The target was a formyl transferase N-terminal domain-containing protein from Acinetobacter, and the sequence used may represent a single domain of it.

Target sequence: MIKVMVVGQKWLAEQILLLCMDESYEVAAVAPPSHDDRLAKTAKGFDIPVRIAPKRLDAKDVPDDIDLILCAHTHCYIAAEARQKCKLGAIGFHPSLLPSYKGKNAIQDAINAGENETGGSIFLLDDGWDTGQVLFQQTCMIGSQDTAQSLWINKLAPMALNMFRELLINLQVKEALPM

The starting design was a minibinder of 77 residues: SPTEAERREQAEIVAEHMVRKARRLAGEELAELLQKALEKLISEGEYQKVKQYQKQANFGGPEGYREKVREIIAKNL

The predicted pose of the binder on its target:
């Protein structure tokens, strides 16, 4: 059974936790920013250990024998030593077509630039922010009435969940990330 | 240790997830009956039983889940 840790916050991180359980992954721990986060509350409901990591996740915060760290709506820096404990490292989702629009304002920046399309990227974490190897991407259209909020709620967050679902299903079969 | 309010909240979270999964795997009618069974347990303070049912129901894939849902309904309604 593939053993994972979910790091992140809010709706997407909660959904990734539930998805891992539904796909027969062992979720050894979660790392939300606070005990009040949806990820923390849901993990407690399922008796999954909670490791609060408001700014940084270090090796001591990562249980032994974790295969993969899943970062969903990530709020903190994942230290190299934490990633190196994991056979497959750590992956995240970014709401842009990386390498375009790195950083926390990616959705709004694409809108402000007048882009007709944006998308989401699943990428392997490295020492930088949004700089690691992109594993795969999907595009969506930016409608003329879209705001950053409507684009996230209606298009990018559902896309992220679906991209994680496909990755997790394929990982069970291939036992390897799409490289 | 969790307060009574926290134990209730945890049981409600687990029950909501179970019902949503039942709707997907077993259909609306069974999901509604499961919801009633789990709400009854929560109203009786049986929070740990709800969490135990969730753990038991995750065994055996989609058909195992449907069978466990029917069992939970039969035992509690």

The site combined a nonpolar patch around target Leu18 and Phe46 with neighbouring Thr42 and Gly45 and the charged residues Asp22, Lys41, Lys44 and Asp47. The binder met this mostly helical surface with its first and third helices. All structures and outcomes here came from computational prediction, and none was measured in a laboratory. Each round mutated the incumbent, meaning the best binder design so far.

## Round 1: Position 17

The first mutation was histidine 17 to phenylalanine, in helix 1. The histidine had rested against target Leu18 and Phe46 and hydrogen-bonded to Asp22. The predicted effect was positive, and the variant became the incumbent.

Phe17 gave up the hydrogen bond but nestled among target Leu18, Met21, Asp22 and Phe46, while binder Lys51 gained contact with target Gly45. A nonpolar ring probably suited this largely greasy patch better than a polar one.

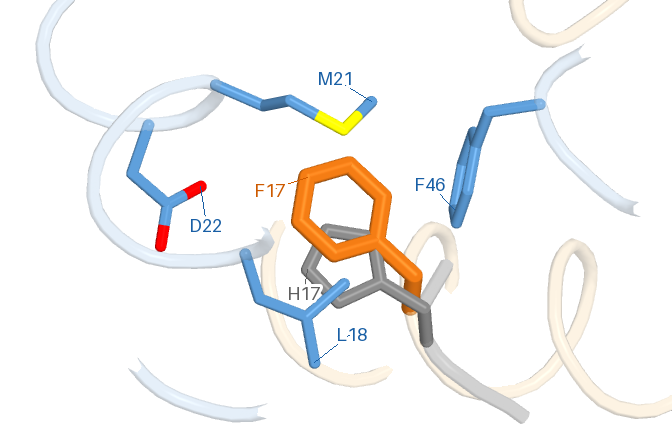
Histidine 17 to phenylalanine, with the old side chain gray, the new one orange, and target Leu18, Met21, Asp22 and Phe46 blue. Here and below, any dashes link polar atoms that lie close in one sampled model; only those that persist from model to model count as bonds in the text.

## Round 2: Position 14

Valine 14, which lay against target Gly45 and Phe46 from helix 1, was changed to leucine. This had a strongly negative predicted effect. Leucine touched the same residues, so the contacts did not explain the result, though a longer side chain may have fitted poorly so near the target backbone.

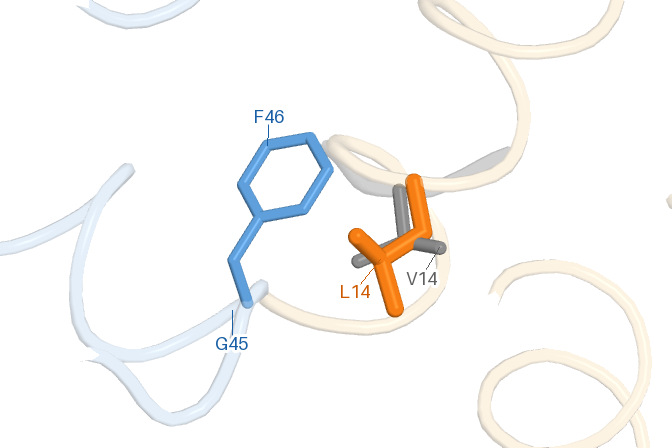
Valine 14 to leucine, beside target Gly45 and Phe46.

## Round 3: Position 55

In helix 3, lysine 55 to tyrosine replaced a residue that leaned on target Asp47 and formed a salt bridge with it. The predicted effect was negative. Tyr55 found no lasting contact, and losing the charge pair was the likely cost.

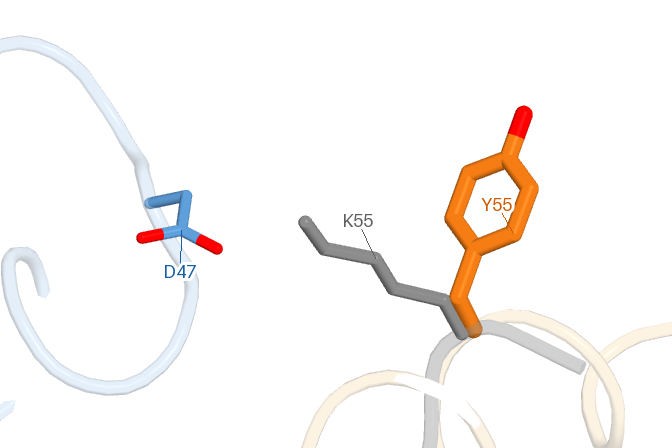
Lysine 55 to tyrosine, with target Asp47.

## Round 4: Positions 10 and 20

Two helix 1 mutations came together, glutamine 10 to glutamate and arginine 20 to lysine. The glutamine had lain against target Lys44 and Gly45, while the arginine only grazed target Gln15, Leu18 and Asp22. Their joint predicted effect was strongly negative.

Glu10 kept the same neighbours and Lys20 had no stable partner, but the binder shifted, and its Lys21 formed a salt bridge with target Asp22. A new charge close to the target backbone may have been unfavourable, although this round could not separate the mutations.

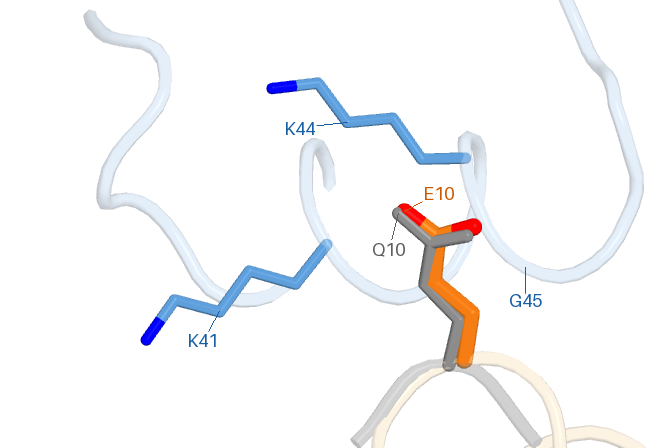
Glutamine 10 to glutamate, near target Lys41, Lys44 and Gly45.

## Round 5: Position 51

Lysine 51 to tyrosine altered a helix 3 residue that touched target Gly45 and paired with the charge of Asp47. The predicted effect was large and negative. The binder could no longer be placed reliably, perhaps because a bulky neutral ring could not stand in for a flexible, positively charged chain.

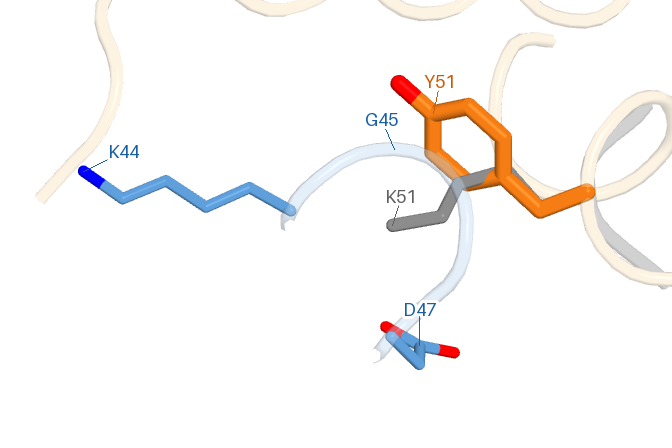
Lysine 51 to tyrosine, with target Lys44, Gly45 and Asp47.

## Round 6: Position 13

Next came isoleucine 13 to glutamine, where helix 1 pressed against target Lys41 and Thr42. The predicted effect proved strongly negative. The variant's position on the target was uncertain, suggesting that a polar amide was a poor substitute for branched, nonpolar packing.

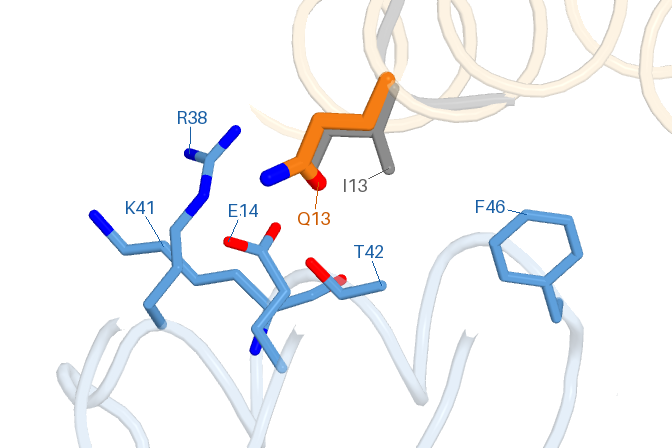
Isoleucine 13 to glutamine, overlaid on the earlier pose near target Lys41, Thr42 and Phe46.

## Round 7: Position 17

Phenylalanine 17, seated among target Leu18, Met21, Asp22 and Phe46, was mutated to methionine. A large negative effect was predicted, and no dependable binding arrangement emerged. Since methionine is also nonpolar, the patch seemed to reward the ring's flat, rigid shape as well as its greasiness.

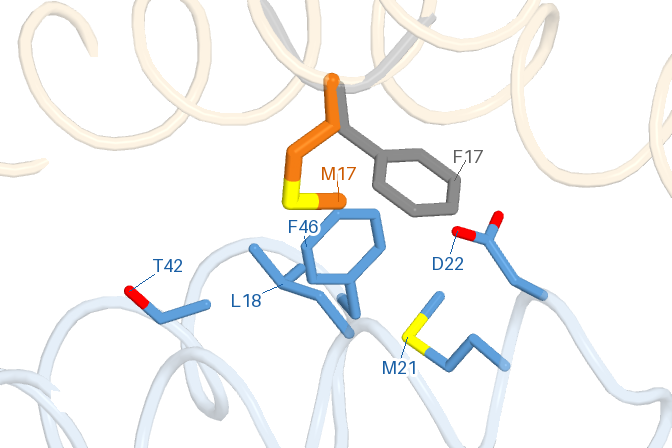
Phenylalanine 17 to methionine, overlaid on the earlier pose beside target Leu18, Met21, Asp22 and Phe46.

## Round 8: Position 51

Lysine 51 to serine shortened the side chain that reached target Gly45 and Asp47. The predicted effect was sharply negative. Serine only brushed those residues, presumably lacking both the length to pack and the charge to form a salt bridge.

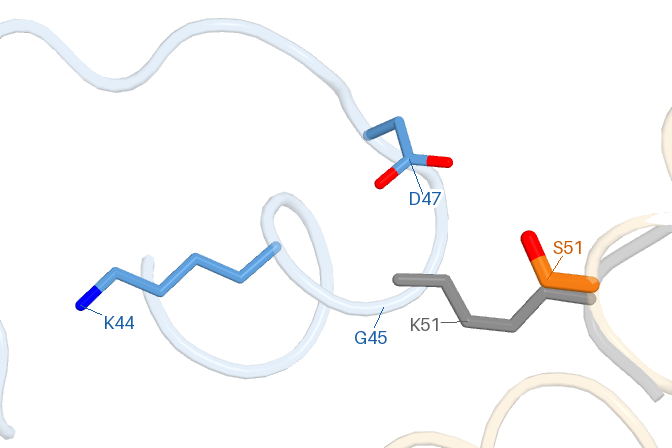
Lysine 51 to serine, with target Lys44, Gly45 and Asp47.

## Round 9: Position 58

Asparagine 58 to glutamine lengthened a helix 3 residue that had no consistent contact with the target. The predicted effect was positive, and Gln58 joined Phe17 in the incumbent.

Gln58 hydrogen-bonded to the backbone of target Met21, and its own backbone bonded to target Ser24. In the adjoining loop, binder Phe59 now rested on target Met1. One extra methylene probably brought the amide within reach of a partner.

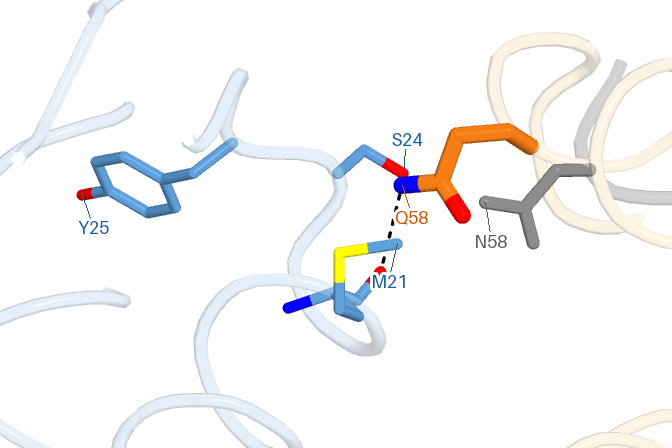
Asparagine 58 to glutamine, beside target Met21, Ser24 and Tyr25.

## Round 10: Positions 13 and 51

This round combined isoleucine 13 to leucine with lysine 51 to histidine. In the incumbent, Ile13 touched target Thr42, while Lys51 bonded to the backbone of target Lys44, lay against Gly45 and paired with Asp47. The combination had a strongly negative predicted effect and left the binder without a trustworthy placement. Losing the lysine was a plausible cause, but the leucine may also have contributed.

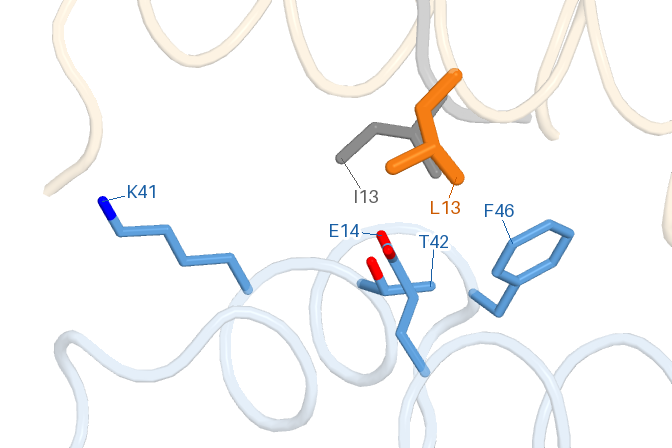
Isoleucine 13 to leucine, near target Lys41, Thr42 and Phe46.

## Round 11: Positions 20 and 77

Arginine 20 to lysine was paired with leucine 77 to glutamine. The arginine had just skimmed target Leu18, and the leucine, at the binder's C terminus, had no regular target partner. The predicted effect was positive, so both mutations entered the incumbent.

Neither new residue held a target contact, leaving the gain unexplained and the credit unassigned. Because Lys20 was acceptable here, Glu10 became the likelier culprit in round 4.

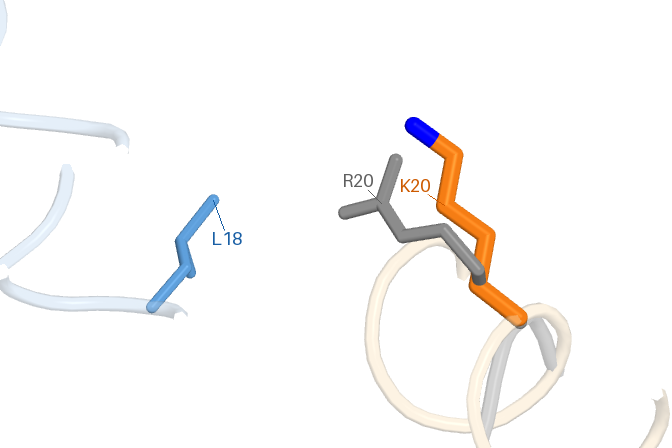
Arginine 20 to lysine, with target Leu18.

## Round 12: Position 21

Binder lysine 21, which hydrogen-bonded from helix 1 to the backbone of target Asp22, was changed to tyrosine. The predicted effect was heavily negative.

Tyr21 lay against target Asp22 without that bond. Binder Lys51 also lost its hydrogen bond to target Lys44, and binder Gln58 lost those to target Met21 and Ser24. Accommodating the ring may have disturbed the fit across the interface.

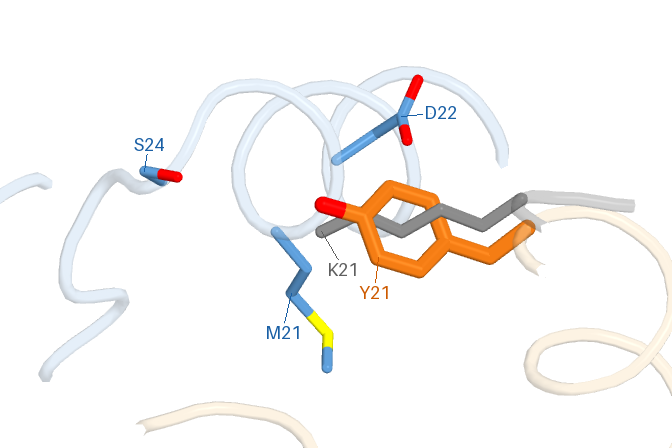
Lysine 21 to tyrosine, beside target Met21, Asp22 and Ser24.

## Round 13: Position 51

Lysine 51 to histidine was now tried alone, replacing the link to target Lys44, Gly45 and Asp47. It produced a large negative predicted effect.

His51 hydrogen-bonded to the backbone of target Gly45 but made no salt bridge. Binder Lys21 gained one with target Asp22, while binder Lys55 lost its packing against target Asp47 and binder Gln58 its bond to target Met21. Like tyrosine and serine, the mostly neutral histidine probably lacked the necessary mix of reach and charge.

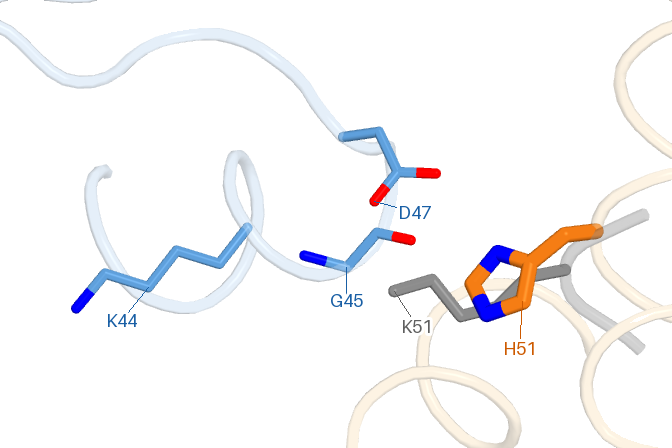
Lysine 51 to histidine, with target Lys44, Gly45 and Asp47.

## Round 14: Positions 13 and 59

Isoleucine 13 to glutamine came with phenylalanine 59 to methionine. The isoleucine had contacted target Thr42, and the phenylalanine target Met1 and Ser24. Together their predicted effect was strongly negative.

The binder moved, bringing Gln13 against target Leu18 and leaving Met59 in faint contact with target Met1. Binder Gln10 parted from target Lys44 and binder Val14 from target Gly45, while the hydrogen bond from binder Lys51 switched to the backbone of target Gly45. Round 6 suggested that Gln13 could account for the decline, so the role of Met59 stayed unclear.

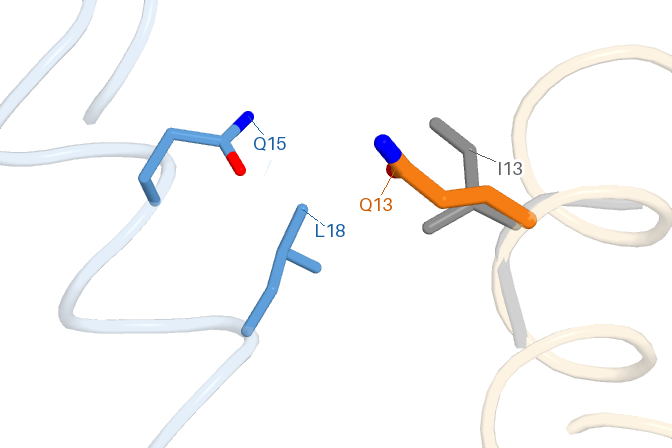
Isoleucine 13 to glutamine, with the old binder overlaid on the new pose near target Gln15 and Leu18.

## Round 15: Position 24

Arginine 24 to asparagine replaced a helix 1 residue that formed a salt bridge with target Asp22. The predicted effect was roughly neutral, and the incumbent kept its arginine. Asn24 made no persistent contact, implying that this bridge contributed little, unlike those to target Asp47.

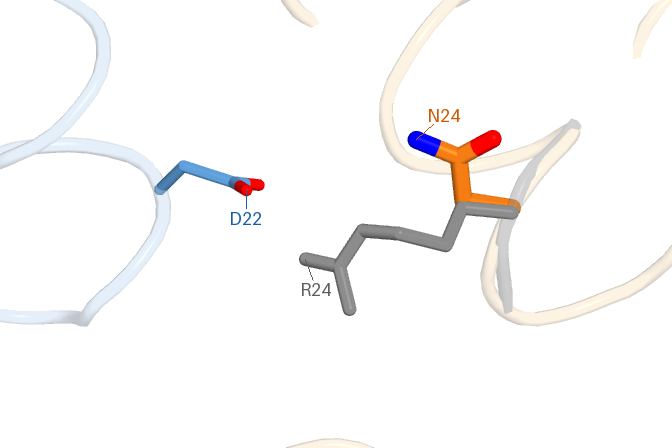
Arginine 24 to asparagine, with target Asp22.

## Round 16: Position 17

Phenylalanine 17 to threonine exchanged the ring lying on target Leu18, Met21, Asp22 and Phe46 for a small polar side chain. The effect was predicted to be strongly negative.

Thr17 reached only target Phe46. Binder Glu9 and Lys21 gained salt bridges with target Lys41 and Asp22, respectively, but binder Lys21 and Lys51 lost their bonds to the target backbone, and Lys51 came away from target Gly45. The added charge pairs apparently could not compensate for uncovering the nonpolar patch.

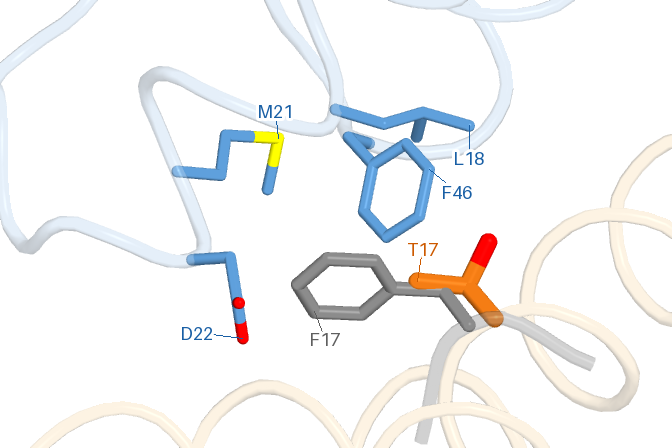
Phenylalanine 17 to threonine, among target Leu18, Met21, Asp22 and Phe46.

## Round 17: Position 14

Valine 14 to tyrosine enlarged the residue facing target Gly45 and Phe46. The predicted effect was negative by a wide margin. No convincing placement was found, and, as with leucine, there was probably too little room.

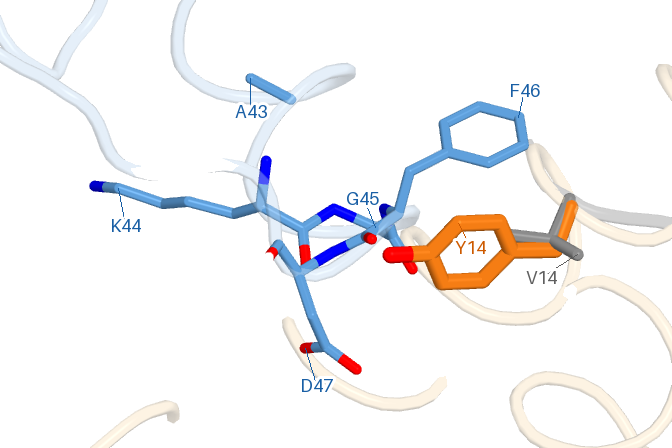
Valine 14 to tyrosine, overlaid on the earlier pose near target Lys44, Gly45, Phe46 and Asp47.

## The resulting design and the target's preferences

The best design was the incumbent from round 11, carrying histidine 17 to phenylalanine, arginine 20 to lysine, asparagine 58 to glutamine and leucine 77 to glutamine. It was predicted to be far better than the start, and its interface was modelled with confidence.

Final sequence: SPTEAERREQAEIVAEFMVKKARRLAGEELAELLQKALEKLISEGEYQKVKQYQKQAQFGGPEGYREKVREIIAKNQ

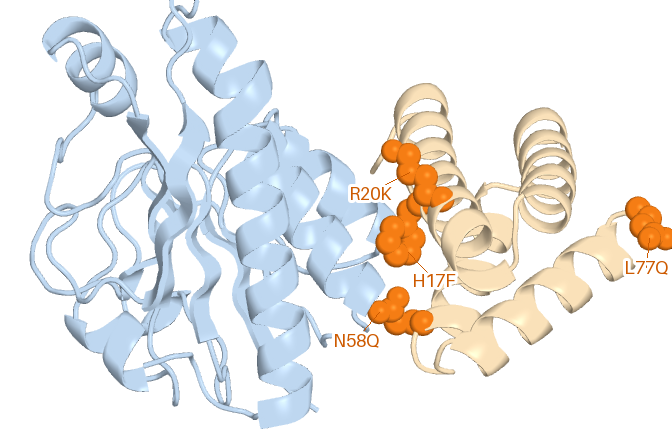
The final complex, with the target pale blue, the binder pale orange and the side chains that differ from the start as orange spheres.

On binder helix 1, the predictions favored closely fitted nonpolar side chains: phenylalanine at 17 over target Leu18, Met21 and Phe46, a compact valine at 14 against target Gly45, and isoleucine at 13 beside target Thr42. On helix 3, they favored long, positive lysines at 51 and 55 facing target Asp47, and a glutamine at 58 able to reach the backbone of target Met21.

They disfavored larger residues at binder position 14, methionine or threonine at 17, glutamine at 13, tyrosine at 21, loss of either lysine at 51 or 55, and probably a negative charge at 10. The salt bridge from binder Arg24 appeared dispensable, and new bridges to target Asp22 did not rescue any variant. Overall, the predictions favored covering the target's nonpolar patch without crowding its Gly45, while keeping positive charge beside its Asp47.